An arginine near the C-terminal end of the target gives this site its character: it is long and positively charged, so it can pair with an acid and also offer a greasy stretch for packing. The target is a CGGC domain-containing protein from Eubacteriales, and the binder is a nanobody. Structures and effects on binding alike are computed here, never measured in an experiment.

Target sequence: MKIAIVNCLKANGVCTGAACLEAMNRRTKSFAAYEDRDVQLCAFMRCSGCGNMVETDEGMAEKMERLLSMKPDAVHFGKCTEKDGQLCETLRSLKEKLERAGISIVMGTH

Starting nanobody: EVQLVESGGGTVQPGGSLRLSCEVSGTFFIILIMGWDRQAPGKQRELVATITLYGKIKYADSVKGRFAISRDKDKNTVYLEMNNLKPEDTAVYYCDVLFFNKRTRRIEDSWGQGTQVTVSS

Here is the predicted structure of the unmutated complex.
């Protein structure tokens, strides 16, 4: 099973990704469903910054093209991608397009 | 500069079959997702089926087991085989394509003009 993790660029100043990777490696939190399965992390990405939508930002568009080329079965969005309990505006369009591709979306990594 | 040509619609009896096709032409793009949506009169457009360039397929629950999506990688063409058609499948079917535009470096959508499928009882 191939998975990817998407995190927020704003968290980059303090976040090492360690909590997300530990949860994945130990099959805890949102990764608990994979307890008996081989999991391959094919991408770990941050957004290109607030306001940089896949439709209008070159960097986000290229990230989406690359992410799809890795053929993930599921994409986990880290808790840092949420604002007031909702997925940030910048990543909402990415999520919608991944769902259109039949990719499972899992909110929260830990 | 991306052009979609849909074909294969028509009128059939309940239980009948139709095959839709959509050919995508143009330059300087990478197709990411191809698919079909439909819109019945007075209803919202709904996703029917998608296929990625890498072969991942999704169906709406209402068509699983009856419809089959496929593509020809060499011709940028997507097909929808519709079997065991029901009156509720009556709608305009739109080919849709999500692509990376290599010139603008943007993700863009394109939609066909639609083809009518009518299942008369």
């Amino acid at each position: 099973m191939k998975i990817a993790i998407v995190n927020c660029l704003k968290a980059n100043g303090v976040c090492t990704g360690a909590a997300c990777l530990e949860a994945m490696n130990r099959r805890t939190k949102s990764f608990a469903a994979y307890e008996d399965r081989d999991v391959q992390l094919c991408a770990f990405m941050r957004c290109s910054g607030c306001g940089n939508m896949v439709e209008t930002d070159e960097g986000m568009a290229e990230k989406m093209e690359r992410l799809l080329s890795m053929k993930p079965d599921a994409v986990h969005f880290g808790k840092c991608t949420e604002k007031d309990g909702q997925l940030c505006e910048t990543l909402r369009s990415l999520k919608e397009k991944l769902e259109r591709a039949g990719i499972s979306i899992v909110m929260g990594t830990h | 500069e991306v052009q979609l040509v849909e074909s294969g619609g028509g009128t059939v009896q309940p239980g009948g079959s139709l095959r839709l096709s959509c050919e995508v032409s143009g330059t300087f793009f990478i197709i990411l997702i191809m698919g079909w949506d439909r819109q019945a009169p007075g209803k919202q457009r709904e996703l029917v089926a998608t296929i990625t360039l890498y072969g991942k397929i999704k169906y709406a629950d209402s068509v699983k087991g009856r419809f089959a999506i496929s593509r020809d990688k060499d011709k940028n063409t997507v097909y929808l085989e519709m079997n065991n058609l029901k009156p509720e499948d009556t709608a305009v079917y739109y080919c849709d394509v999500l692509f990376f535009n290599k010139r603008t470096r943007r993700i863009e959508d394109s939609w066909g003009q639609g083809t009518q499928v009518t299942v008369s009882s």

Residues are numbered sequentially along each chain, not by an antibody scheme. The arginine is R100 of the target. In the starting design, binder D96 and D109, both in CDR3, form salt bridges with it, while the side chain of binder T50 in CDR2 hydrogen-bonds to its backbone. Around it the target offers nonpolar residues (V54, A61, M64, L68, A101), two lysines (K71, K97) and a run of acids (E55, D57, E58, E62, E65). The starting design is the first current lead, and each trial is compared with whichever design holds that place.

Trial 1 makes the replacement L98E in CDR3. It ranks lower, and the lead stays. Binder L98 packs on target K97 and R100; for E98 the model finds no reliable placement. An acid beside two positive charges sounds attractive, so the result is instructive: perhaps the nonpolar packing matters more here than an extra charge.

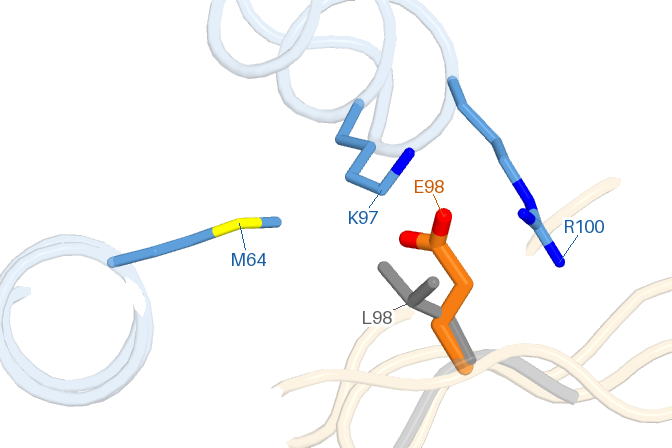
Binder L98E near target M64, K97 and R100, with the old side chain gray, the new one orange, target residues blue, and the variant laid onto the earlier design's pose. The close-ups each come from a single predicted structure, whose polar contacts are dashed; only those that persist from model to model count as bonds in the text.

Trial 2 makes the replacement K102P, also in CDR3. It is predicted to be deleterious, and the lead is unchanged. K102 has no steady contact with the target, so lost contacts cannot explain the drop, and P102 is not placed with confidence. Proline restricts the backbone, which may disturb the loop.

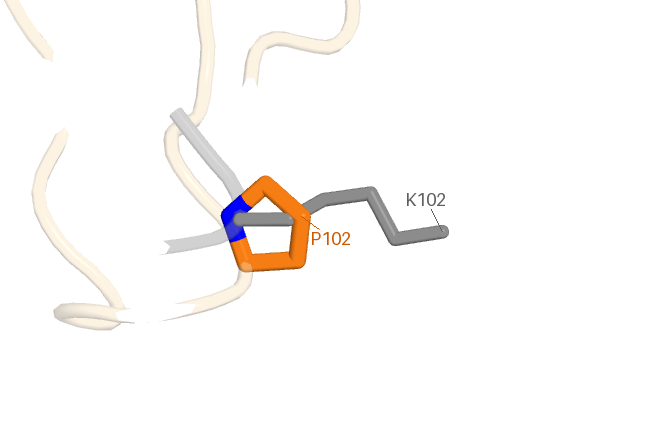
Binder K102P, with no target residue close enough to be drawn.

Trial 3 makes the replacement E108H near the end of CDR3. It ranks higher and becomes the current lead. Neither side chain holds a steady contact. The changes appear elsewhere: binder I30 and L32 now pack on target E65, and the Y54 side chain hydrogen-bonds to the backbone of P72, while I33 loses its packing on R100. Removing a negative charge near the target's acids may help, but the contacts do not prove it.

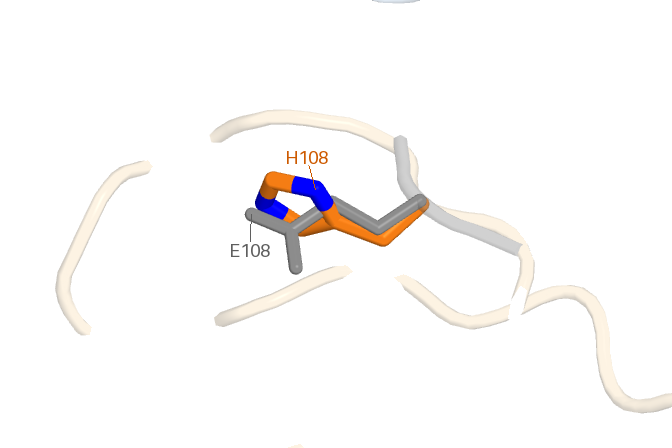
Binder E108H, with no target residue close enough to be drawn.

Trial 4 combines I33L in CDR1 with Y54L and K58R in CDR2. It is predicted to weaken binding strongly, so the lead stays. I33 packs on target A101, Y54 packs on L68 and K71 besides its bond to P72, and the K58 side chain hydrogen-bonds to the backbone of E99 and packs on G102. None of the new side chains is placed reliably. Leucine cannot make tyrosine's hydrogen bond, a likely part of the cost, though the trial cannot separate the three.

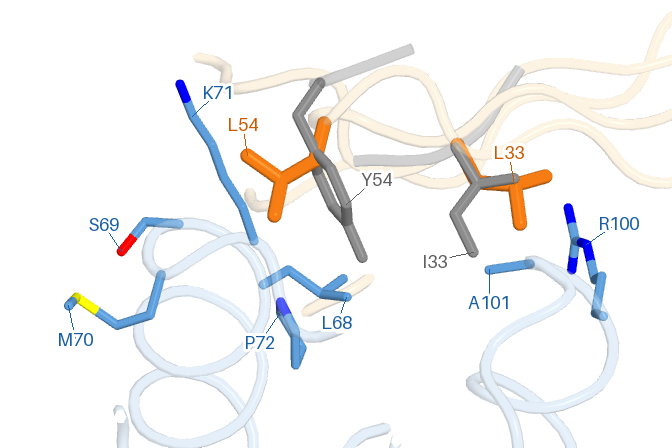
Binder Y54L and I33L near target L68, K71, P72, R100 and A101, with the variant laid onto the earlier design's pose.

Trial 5 returns to position 98 with L98W. It ranks far lower, and the lead stands. In the lead, L98 packs on target K97; W98 has no dependable placement. Tryptophan is nonpolar enough but much larger, so a plausible reading is that this spot has room only for a compact side chain.

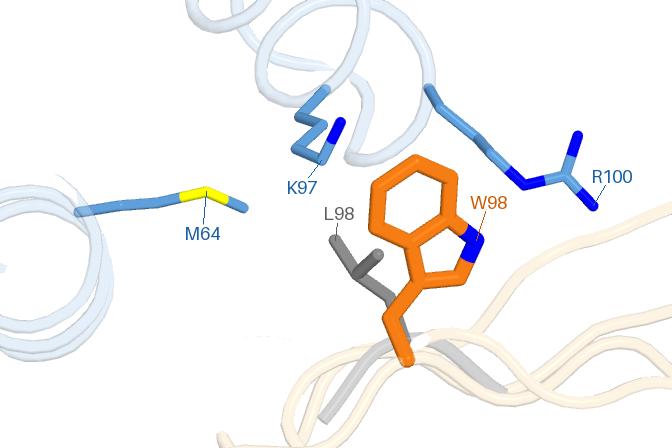
Binder L98W near target M64, K97 and R100.

Trial 6 pairs Y54P in CDR2 with R106S in CDR3. It is predicted to be strongly deleterious, and the lead does not change. Binder R106 forms a salt bridge with target E58, hydrogen-bonds through its side chain to the backbone of T56, and packs on T56, D57 and E58. Y54 has the contacts described above. Both replacements are smaller, so lost packing surface is a reasonable suspect, but their shares cannot be told apart.

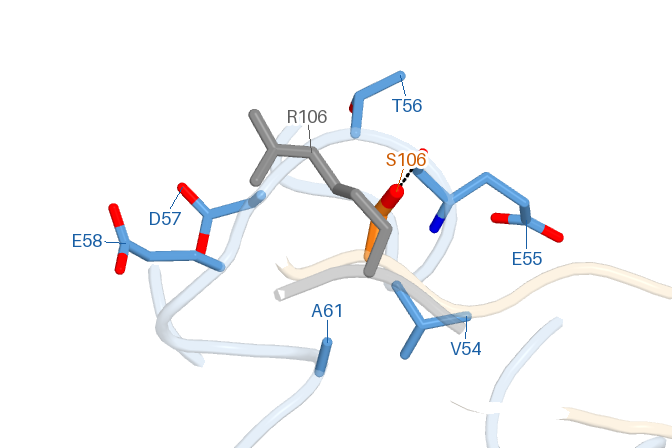
Binder R106S near target V54, E55, T56, D57, E58 and A61.

Trial 7 combines T52F in CDR2 with R106T and D109Q in CDR3. It ranks lower, leaving the lead in place. T52 packs on target A101, R106 holds the E58 region, and D109 forms its salt bridge with R100. Glutamine is uncharged and cannot keep that bridge, which may account for some of the loss; the other two changes may contribute as well.

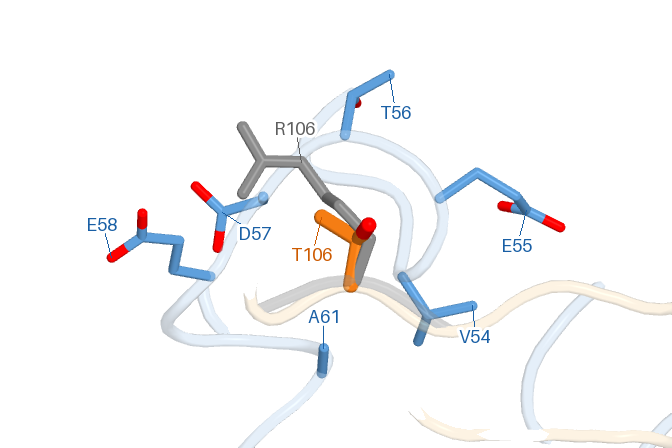
Binder R106T near target V54, E55, T56, D57, E58 and A61.

Trial 8 combines L32I and I33V in CDR1 with T50V in CDR2. It is predicted to weaken binding, and the lead stays. L32 packs on target E65 and L68, I33 on A101, and T50 both packs on R100 and bonds to its backbone. All three replacements are modest in size. Valine, however, lacks threonine's hydroxyl and cannot make that hydrogen bond, so T50V is one candidate cause, not an isolated one.

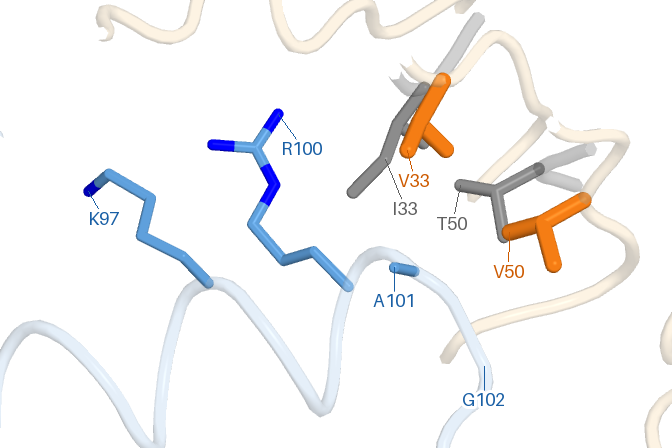
Binder T50V and I33V near target K97, R100, A101 and G102.

Trial 9 pairs L32S in CDR1 with Y54H in CDR2. It ranks far lower, and the lead is kept. The two original side chains meet on target L68, with L32 also reaching E65 and Y54 reaching K71 and P72. Serine and histidine are both more polar, which probably suits a leucine surface poorly. Neither is placed with confidence, and neither can be blamed alone.

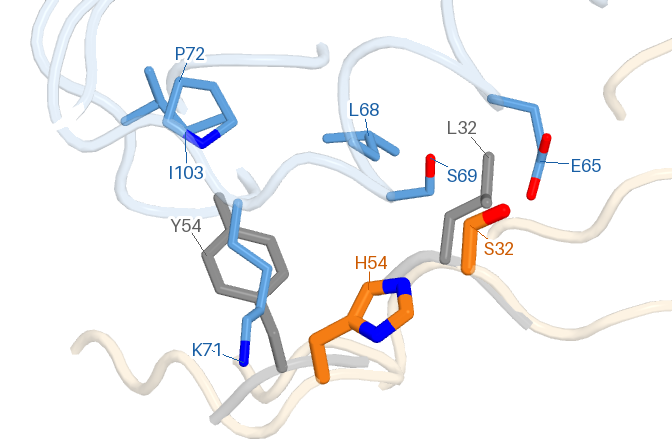
Binder L32S and Y54H near target E65, L68, S69, K71, P72 and I103.

Trial 10 makes the replacement R106L in CDR3. It is predicted to be beneficial and becomes the current lead. The salt bridge with target E58 and the hydrogen bond to T56 disappear, yet L106 still packs on T56, D57 and E58 and adds E55. Nonpolar packing apparently counts for more here than the charge pair. Elsewhere the picture is mixed: I33 regains R100, but Y54 loses its hydrogen bond to P72.

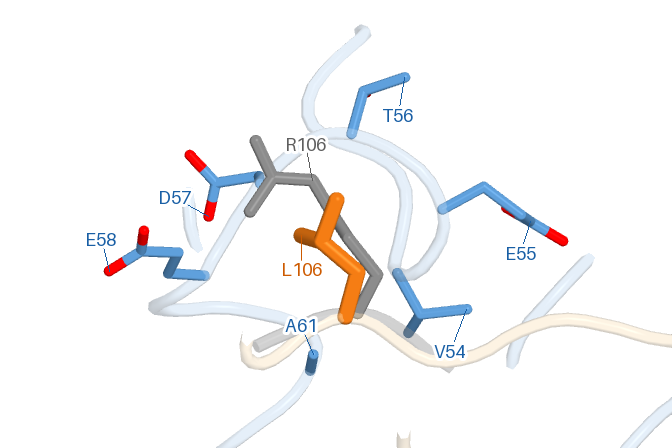
Binder R106L near target V54, E55, T56, D57, E58 and A61.

Trial 11 pairs Y54W in CDR2 with K102L in CDR3. It ranks higher and takes over as the lead. W54 still packs on target L68 and K71 but leaves S69; L102, like K102, has no steady contact. Binder F100 gains A61, while R105 gives up E58. These small exchanges do not explain the gain, nor do they show which replacement brings it. They do suggest that position 54 accepts a second aromatic ring.

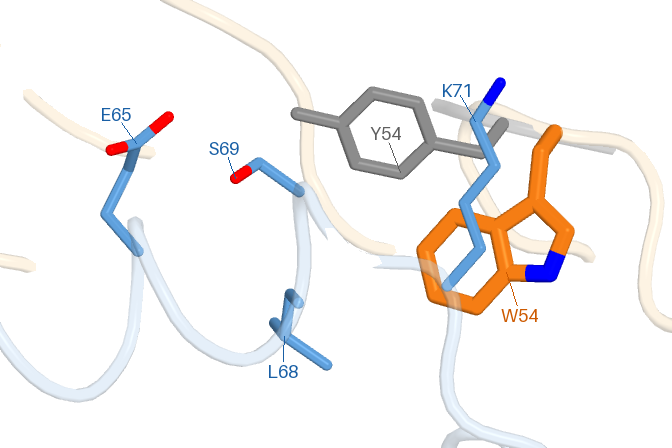
Binder Y54W near target E65, L68, S69 and K71.

Trial 12 combines T52N, W54Y and K56R, all in CDR2, and so restores the original tyrosine. It is predicted to strengthen binding, and it is the new lead. N52 keeps its packing on target A101 and adds a side-chain hydrogen bond to that residue's backbone. Y54 recovers its bond to the backbone of P72. K56 only packs on G102 and I103, whereas R56 forms a salt bridge with D73 and hydrogen-bonds to the backbone of G102. The added polar contacts fit the gain, though credit must be shared.

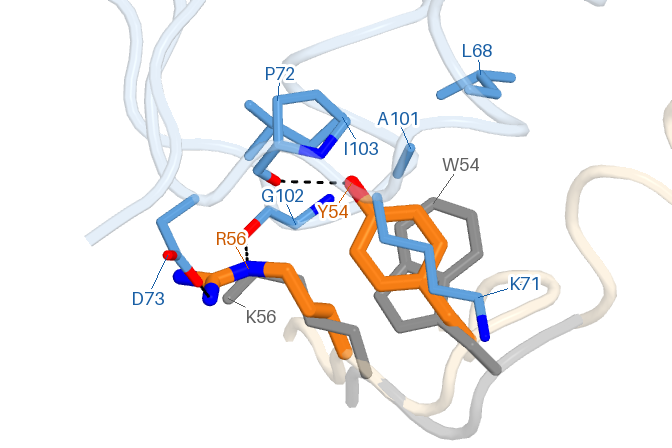
Binder K56R and W54Y near target L68, K71, P72, D73, A101, G102 and I103.

Trial 13 pairs I30V in CDR1 with Y54R in CDR2. It ranks far lower, and the lead holds. I30 merely grazes target E65, so it has little contact to lose. Y54 has much more, on L68, K71 and P72. Arginine lacks the aromatic ring and brings a positive charge toward K71, a likely though unisolated source of trouble.

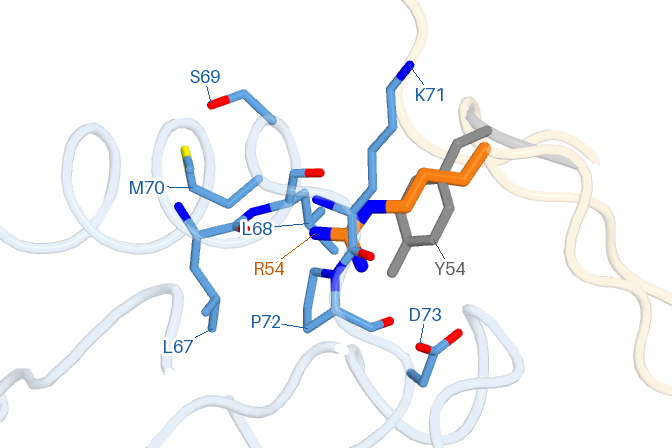
Binder Y54R near target L68, K71, P72 and D73, with the variant laid onto the earlier design's pose.

Trial 14 combines T50E in CDR2 with F100R and L106K in CDR3. It is predicted to weaken binding greatly, so the lead remains. T50 serves the backbone of target R100, F100 packs on A61 and E65, and L106 lies along E55 to E58. Two of the new side chains bring positive charge to an acidic surface, yet the design suffers; attraction between charges probably does not repay the lost nonpolar packing.

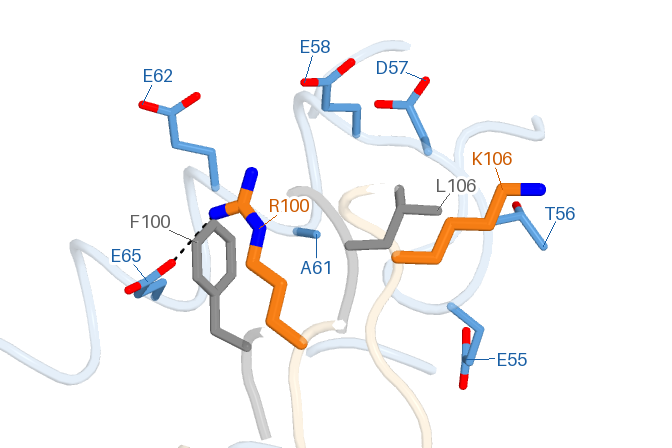
Binder F100R and L106K near target E55, D57, E58, A61, E62 and E65.

Trial 15 makes the replacement I107L in CDR3. It ranks lower, and the lead stays. The backbone of I107 hydrogen-bonds with the backbone of target V54, and its side chain packs on V54, A61 and M64. L107 packs on A61 and K97 instead, and the backbone bond is gone. The same atoms in a different shape seem to fit this pocket less well.

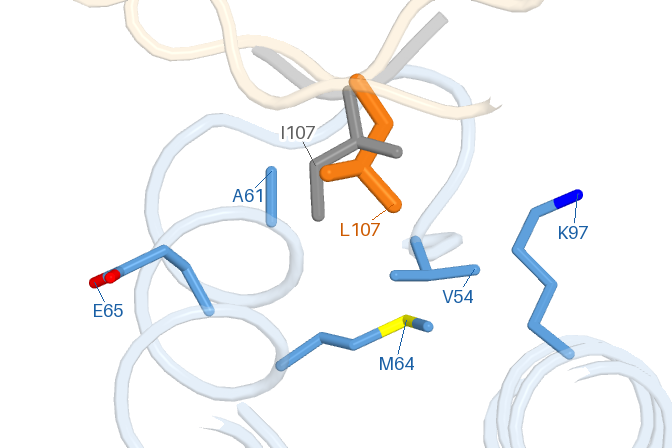
Binder I107L near target V54, A61, M64, E65 and K97.

Trial 16 makes the replacement I107K at the same position. It is predicted to be strongly deleterious, and the lead is unchanged. K107 has no trustworthy placement. A charged side chain is probably a poor match for the nonpolar surroundings of V54, A61 and M64.

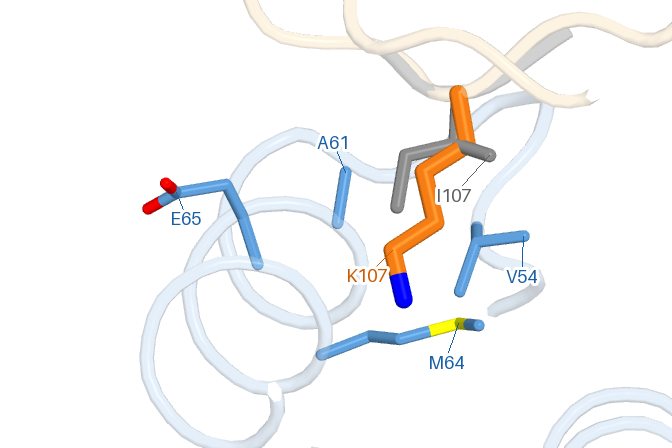
Binder I107K near target V54, A61, M64 and E65, with the variant laid onto the earlier design's pose.

The overall best is therefore the design from trial 12, which ranks far higher than the start. It carries T52N, K56R, K102L, R106L and E108H.

Final nanobody: EVQLVESGGGTVQPGGSLRLSCEVSGTFFIILIMGWDRQAPGKQRELVATINLYGRIKYADSVKGRFAISRDKDKNTVYLEMNNLKPEDTAVYYCDVLFFNLRTRLIHDSWGQGTQVTVSS

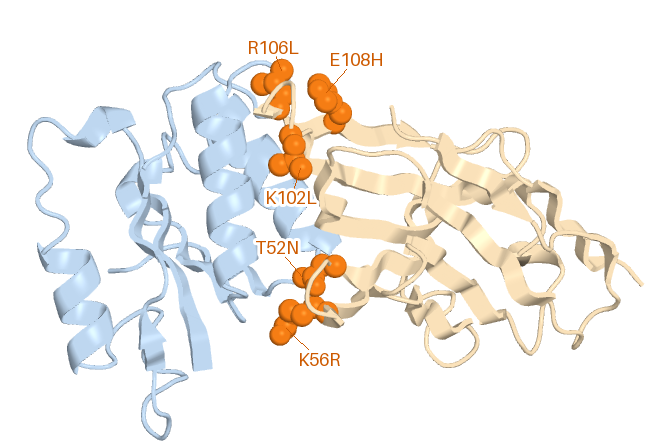
The whole final complex, with the target pale blue, the binder pale orange, and the side chains that differ from the start shown as orange spheres.

What does this target want from a binder? The predictions favor an acid facing R100: D96 and D109 fill that role, although D96 is never varied and D109Q is tested only in company. They favor compact nonpolar side chains in CDR3, with leucine at 98, isoleucine at 107 and leucine at 106; the single replacements at these positions make this the firmest lesson. Position 54 favors an aromatic ring over L68 and K71, tyrosine or tryptophan, while leucine, proline, histidine and arginine all appear in weaker combinations. In CDR2, T50, N52, R56 and K58 offer hydrogen bonds to exposed target backbone, and R56 also pairs with D73; the evidence for each comes from shared trials. What to avoid is bulk or charge at 98, charge at 107, and proline at 102. Nor does placing a charge opposite its partner guarantee a gain: L98E is predicted to lose, and R106L is predicted to gain while giving up a salt bridge.